The target is a TetR-like C-terminal domain-containing protein from an unclassified Clostridium.

Target sequence: MAEVNSFNDPSKCQDSFINLCRYLHKNRSFYLSCFQYVGQNSLRDYLQNFYYELIRMNLSVQYSEAGIRLSSDELNLMARMEAYSYVGIVFDWVRDGMNNDYGRYFDHLASIRKIEMSYNKMTEKSMMQNH

Starting minibinder sequence: MLPSVKEILKKGKGMNKKEFEEFKEELLENSRKQIVEIAKKKGVDVKQYVKMYDQIDRFGLEEIEKLKEEIEEEEEEEE

Folding the sequences together gives this model.
Amino acid sequence: MAEVNSFNDPSKCQDSFINLCRYLHKNRSFYLSCFQYVGQNSLRDYLQNFYYELIRMNLSVQYSEAGIRLSSDELNLMARMEAYSYVGIVFDWVRDGMNNDYGRYFDHLASIRKIEMSYNKMTEKSMMQNH
Amino acid sequence: MLPSVKEILKKGKGMNKKEFEEFKEELLENSRKQIVEIAKKKGVDVKQYVKMYDQIDRFGLEEIEKLKEEIEEEEEEEE
Repeated sequence: MAEVNSFNDPSKCQDSFINLCRYLHKNRSFYLSCFQYVGQNSLRDYLQNFYYELIRMNLSVQYSEAGIRLSSDELNLMARMEAYSYVGIVFDWVRDGMNNDYGRYFDHLASIRKIEMSYNKMTEKSMMQNH
Repeated sequence: MLPSVKEILKKGKGMNKKEFEEFKEELLENSRKQIVEIAKKKGVDVKQYVKMYDQIDRFGLEEIEKLKEEIEEEEEEEE
């Protein structure tokens, strides 16, 4: 019950990107044609903003539940960078014909998020004492 | 184009499934109108341009609905 409703799990955002890839692949003849014809910049910007907001909310919950303070500027920057990375991987995957295994790239990004969280926990330790 | 995720969640807060389906259709209709105008200005195939963005909009609204349900379920448990 509680596990189903936890938004602090970083895999929730990754699941949405996996769902996006599955959706694009299910309609791949259309999207492969469209990417050559319609121009990608508006769609890329749209997805980056959509996922930026989703990731920002997920990170905010995750850090709050871990008790790690993060400034609004740091949170926004981390979320934007992660959104750029995932969307870039998706668009490269589409460009290459949707044949590559995107899962390894997503797993690497999840590892990077874990490393960032460990770093931010250590950096907070060097600040004021816990009360 | 759809409003931001934040605006959709704010306006859709408390809606049941039927109400949210009607809200989604309204958002999709408004988005299609904007996409048509953008396609005409760019001189691209209007039908294909609209189809691409309408499909992505529908995907995005499904993801937002999942998030809405998770948020509201957590709020009910806290109450």

All structures and binding effects described here are predicted by computation, not measured in a laboratory.

Round 1 tries D57N+L67F, both in the binder's third helix. Predicted binding is far better than that of the starting design. The binder's Leu67 lies against the target's Phe7 and Met57; the larger Phe67 keeps Phe7 and reaches Leu54 instead, plausibly filling this hydrophobic patch more fully. The binder's Asn57 retains the hydrogen bond that Asp57 makes to the target's Tyr46, without the charge. Either substitution could account for the gain, and both carry forward in the running best.

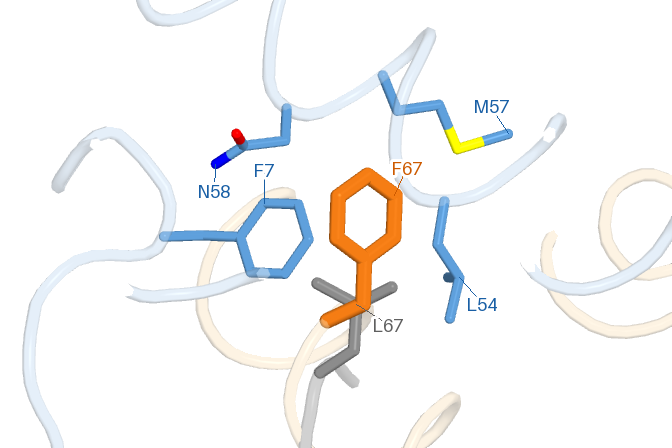
L67F beside the target's Phe7, Leu54, Met57 and Asn58, with the old side chain gray, the new one orange and target residues blue. Here and below, any dashes link polar atoms that lie close in one sampled model; some don't hold up in repeat predictions, and the text doesn't count them.

Round 2: were the binder to take on G14N+V46P+Q55K, the predicted result would be a loss of binding. Binder positions 14 and 46 have no lasting target contact before or after, though proline could strain the third helix. The binder's Gln55 rests on the target's Tyr23 and hydrogen-bonds to Tyr31. Lys55 trades these side-chain contacts for the target's Asn27 and Phe30, possibly a poorer fit for a charged group among aromatic rings.

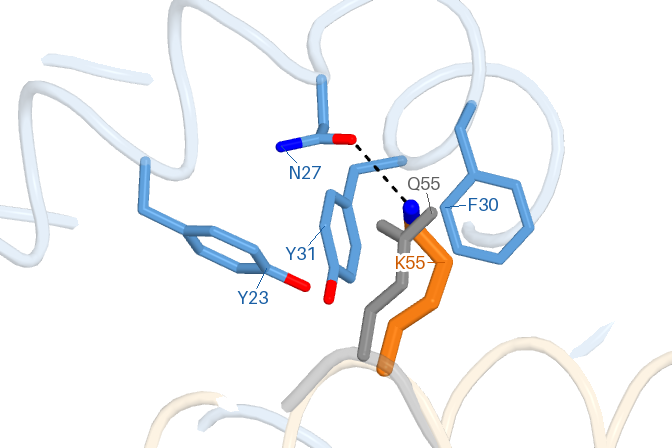
Q55K with the target's Tyr23, Asn27, Phe30 and Tyr31.

In round 3, the modelled effect of Q48E+I56L on target engagement is a reduction from the running best. The binder's Gln48 lies across the target's Phe30, Cys34 and Val38 and hydrogen-bonds to Ser33, whereas Glu48 only grazes Phe30. A carboxylate probably suits this largely nonpolar surface poorly. At binder position 56, leucine keeps the target's Tyr31 and Tyr46 but loses isoleucine's contact with Leu43, which may also cost something.

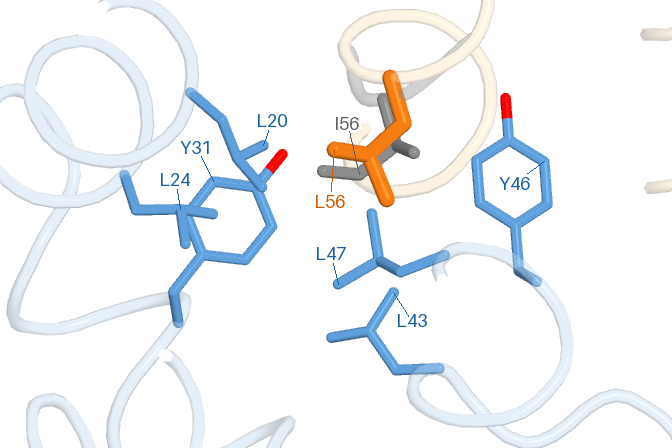
I56L with the target's Tyr31, Leu43, Tyr46 and Leu47.

In round 4, binding after V5L+Y49W is predicted to be far worse than that of the running best. Val5, in the binder's first helix, sits on the target's Phe50 and Glu53; Leu5 leaves Phe50 for Leu54 and Met57. The binder's Trp49 meets the target's Val38 just as Tyr49 does, so its bulk adds no new partner. The binder's Tyr53 also loses its hydrogen bond to the target's Ser42, suggesting that the larger residues disturb the fit.

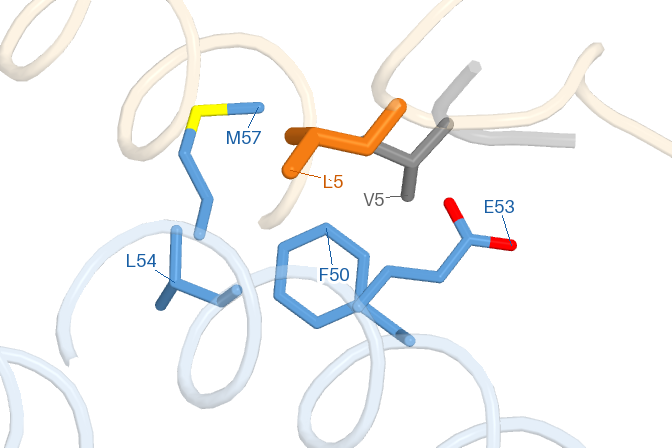
V5L with the target's Phe50, Glu53, Leu54 and Met57.

Round 5: were the binder to take on V5K+K6R, the expected result would be a large loss of binding. The variant cannot be placed reliably on the target, so its contacts are unknown. In the running best, binder residues 5 and 6 both have backbone hydrogen bonds with the target's Glu53. Positive charge might seem attractive there, but lysine also removes the compact hydrophobic group that rests on the target's Phe50, one possible cause.

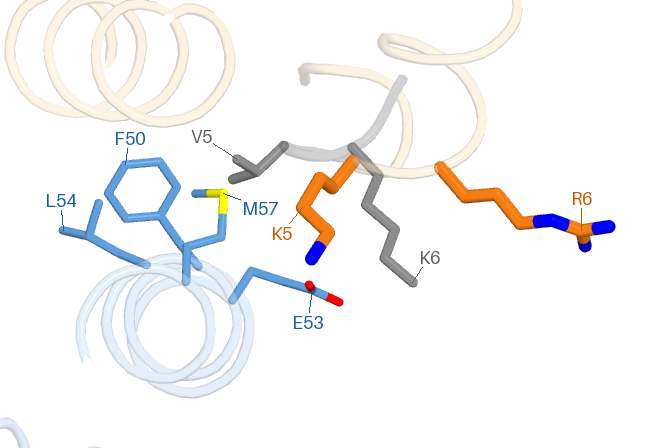
V5K+K6R with the target's Phe50, Glu53, Leu54 and Met57.

In round 6, the computed effect of K6R+K17Y+F59Y on target engagement is a sharp reduction. Again no dependable bound arrangement emerges. The binder's Lys17, in the second helix, has no regular target partner, while its Phe59 nestles against the target's Asn19, Leu20 and Tyr23. An added hydroxyl may be hard to accommodate there, but K6R is shared with round 5 and cannot be excluded.

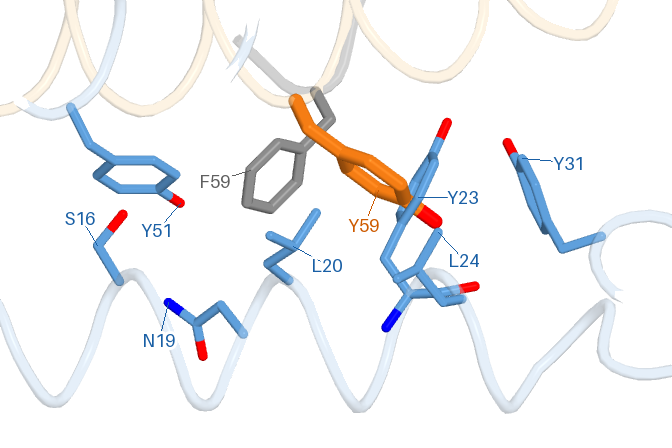
F59Y, with the variant overlaid on the earlier design's pose, near the target's Asn19, Leu20 and Tyr23.

In round 7, predicted binding after M52A+Q55F+I64F is far worse than that of the running best. The pose is too uncertain to read new contacts. Alanine removes most of the binder's Met52, which covers the target's Phe30, Tyr31 and Cys34. Phenylalanine removes the polar amide of the binder's Gln55 and adds bulk where its Ile64 meets the target's Phe50. Any of these could contribute.

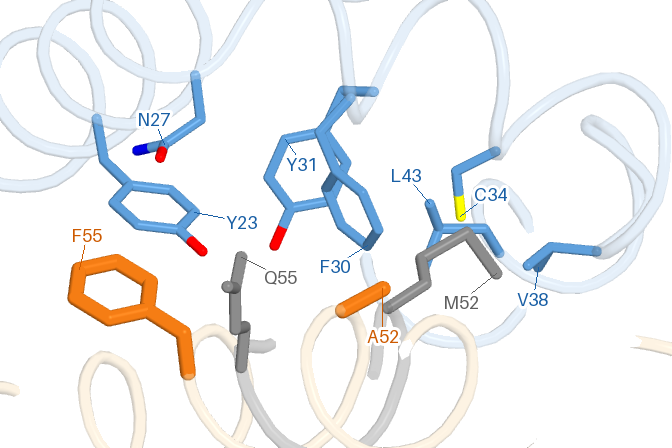
M52A+Q55F with the target's Tyr23, Phe30, Tyr31 and Cys34.

Round 8: were the binder to take on M52K+Q55K, the modelled result would be a large loss of binding. The binder's Lys52 still reaches the target's Phe30 and Cys34 but not Tyr31. Its Lys55 again turns to the target's Asn27 and gives up the Tyr31 hydrogen bond. Lysine is long and flexible like methionine, but its charged tip probably makes it a poor substitute in this aromatic cluster.

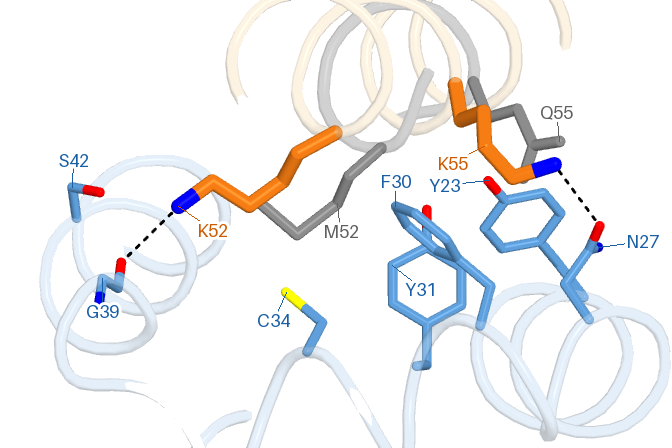
M52K+Q55K with the target's Asn27, Phe30, Tyr31 and Cys34.

In round 9, the predicted effect of E22K+G60A on target engagement is an improvement over the running best. Position 22, in the binder's second helix, stays clear of the target. The binder's Gly60 only brushes the target's Phe50, whereas Ala60 sets a methyl group against the ring. Alanine also favors a helix more than glycine does, making it the likelier contributor, though it is not tested alone. Both substitutions carry forward.

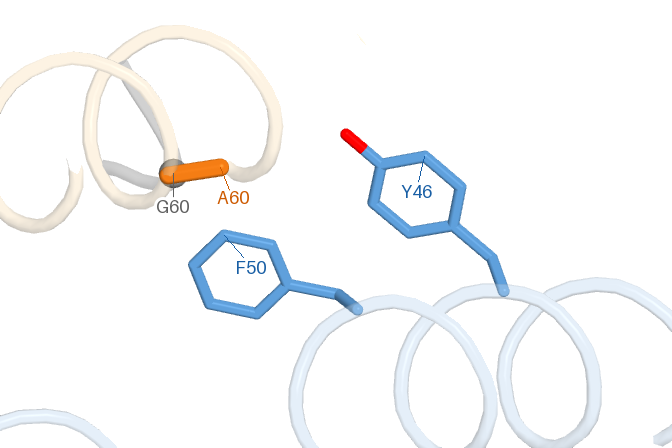
G60A with the target's Tyr46 and Phe50.

In round 10, computed binding after E70F+I71L is on par with that of the running best. Near the end of the third helix, the binder's Glu70 forms a salt bridge with the target's Lys12. Phe70 exchanges it for nonpolar contact with the target's Phe7 and Val61, possibly an even trade. The binder's Leu71 just skims Val61, where Ile71 has no steady partner. Neither substitution is kept.

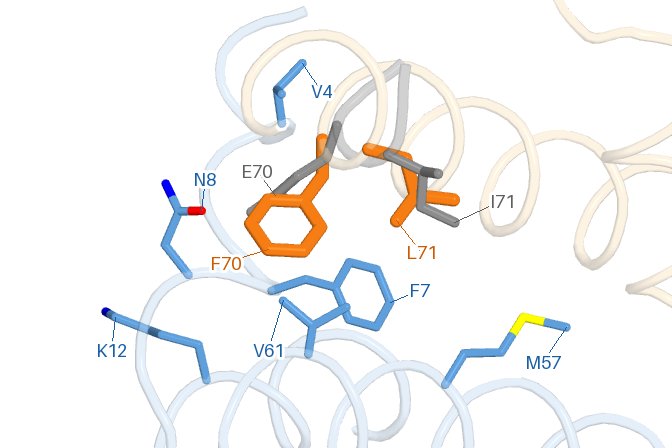
E70F+I71L with the target's Phe7, Lys12 and Val61.

Round 11: were the binder to take on Q55F+K66F+E74Q, the predicted result would be essentially no change in binding. The binder's Phe55 loses the hydrogen bond to the target's Tyr31 but spreads over Tyr23, Leu24, Asn27 and Phe30, so Q55F alone may not explain round 7. The binder's Phe66 picks up the target's Lys12, and Gln74 removes a negative charge near the target's Glu65. Lost contacts at the binder's Gln48 may offset these gains. The running best stands.

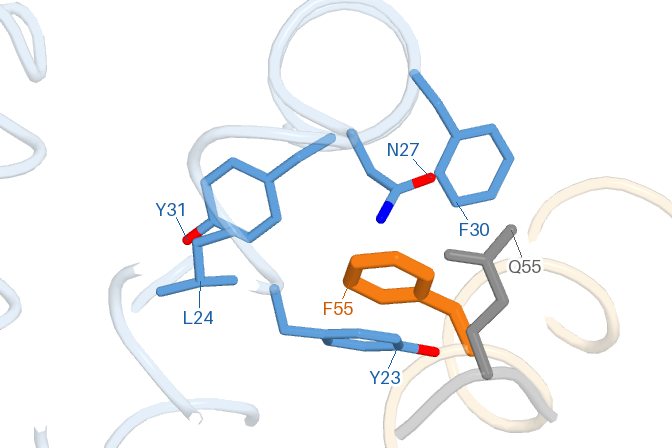
Q55F with the target's Tyr23, Leu24, Asn27, Phe30 and Tyr31.

In round 12, the expected effect of V5L+Y49V on target engagement is a reduction from the running best. The binder's Leu5 again leaves the target's Phe50, and the short Val49 scarcely reaches the target's Val38. The binder's Tyr53 again loses its bond to the target's Ser42. Both V5L variants fare worse, but both also replace Tyr49, so the cause remains unresolved.

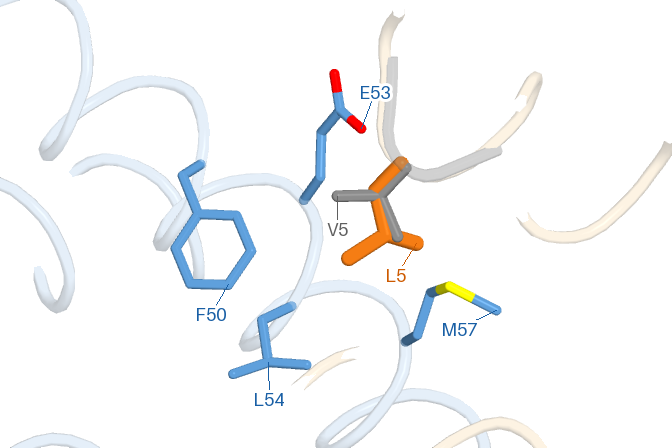
V5L with the target's Phe50, Glu53, Leu54 and Met57.

In round 13, predicted binding after L2V+F59I is far worse than that of the running best. Position 2, in the binder's opening loop, makes only glancing contact with the target's Tyr46 either way. The binder's Ile59 keeps the target's Tyr23 but loses Asn19 and Leu20, and its Gln55 loses the backbone hydrogen bond with Tyr23. A short, branched side chain apparently cannot fill the space that the phenyl ring occupies.

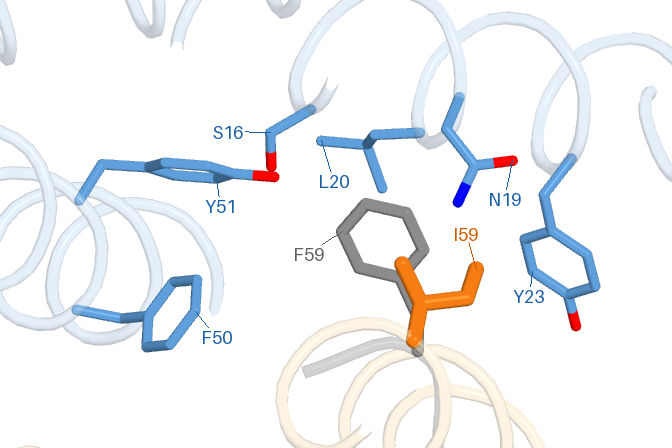
F59I with the target's Asn19, Leu20 and Tyr23.

Round 14: were the binder to take on Y53V+F67W, the computed result would be a large loss of binding. The binder's Tyr53 lies on the target's Leu43 and hydrogen-bonds to Ser42 and the Leu43 backbone; Val53 does none of this. The binder's Trp67 keeps the target's Leu54 and Met57 and trades Asn58 for Phe7 and Lys12. Losing the tyrosine is the more evident explanation, although tryptophan's bulk may also matter.

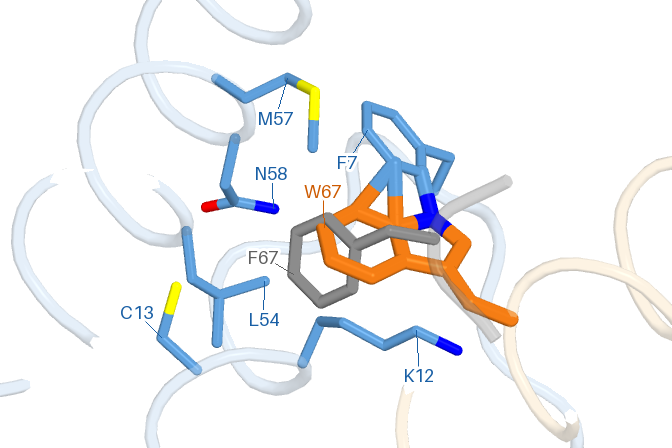
F67W with the target's Phe7, Lys12, Leu54, Met57 and Asn58.

In round 15, the modelled effect of M52I+F59I on target engagement is a steep reduction. The binder's Ile52 keeps the target's Phe30 and Tyr31 but exchanges Cys34 for Leu43. Its Ile59 again touches only the target's Tyr23. The repeat strengthens the case against F59I and leaves the cost of M52I uncertain.

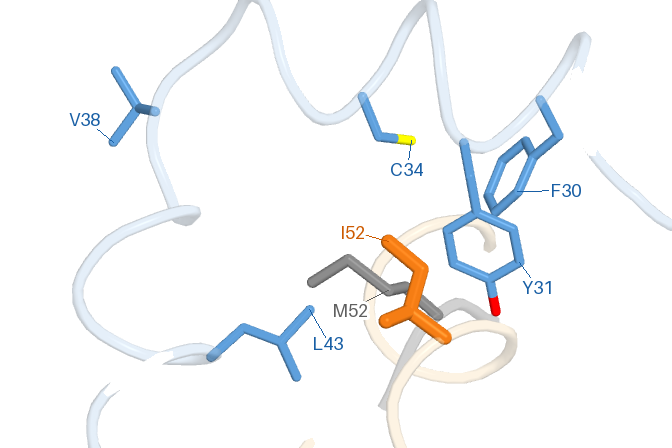
M52I with the target's Phe30, Tyr31, Cys34 and Leu43.

In round 16, predicted binding after Q48M+E70F+E74L is better than that of the running best. The binder's Met48 gives up the hydrogen bond to the target's Ser33 and covers Phe30, Cys34 and Val38, consistent with the nonpolar preference suggested in round 3. The binder's Phe70 trades the salt bridge with the target's Lys12 for contact with Val61. Its Leu74 rests against the target's Glu65, replacing a likely charge repulsion. E70F also appears in the neutral round 10, which hints that the other substitutions matter here. All three are kept.

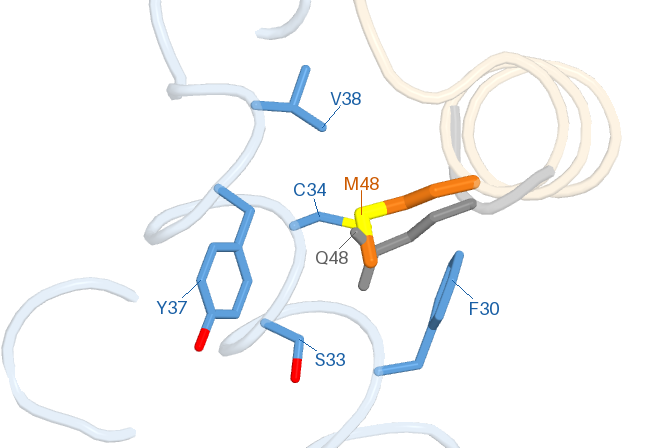
Q48M with the target's Phe30, Ser33, Cys34 and Val38.

The best design overall carries E22K+Q48M+D57N+G60A+L67F+E70F+E74L. It has a confidently modelled interface and is predicted to bind far better than the start.

Final sequence: MLPSVKEILKKGKGMNKKEFEKFKEELLENSRKQIVEIAKKKGVDVKMYVKMYDQINRFALEEIEKFKEFIEELEEEEE

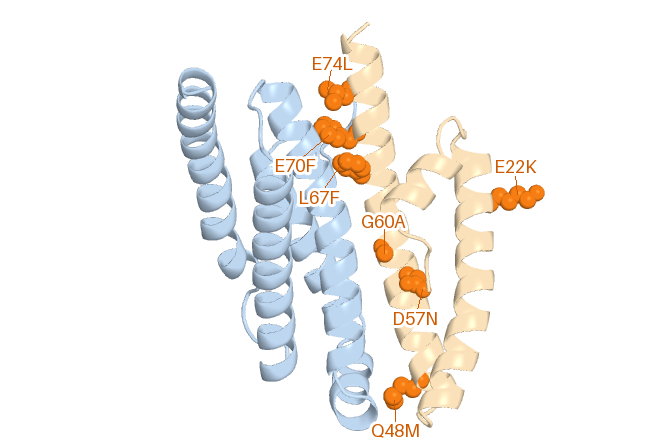
The whole final complex, with the target pale blue, the binder pale orange and side chains that differ from the start as orange spheres.

The predictions favor a long helix presenting mostly uncharged side chains to this target, though every preference is inferred from combined substitutions. The binder's Met48 and Met52 supply flexible hydrophobic cover for the target's Phe30 and Cys34, and its Ile56 fits among the target's Tyr31, Leu43 and Tyr46. The binder's Phe59 provides a plain aromatic ring for the target's Asn19, Leu20 and Tyr23, and its Phe67 another for the target's Phe7, Leu54 and Met57. The target's Phe50 is served by compact nonpolar groups at binder positions 5, 60 and 64.

The favored polar contacts run from the binder's Tyr53 to the target's Ser42 and Leu43 backbone, from binder Asn57 to target Tyr46, and from binder Gln55 to target Tyr31, although position 55 can tolerate phenylalanine. Hydrophobic residues at binder positions 70 and 74 extend the interface to the target's Val61 and Glu65. The predictions argue against charge at binder positions 5, 48, 52 and 55, against replacing its Val5, Tyr49, Met52, Tyr53 or Phe59 with the residues tried, and probably against negative charge beside the target's Glu65.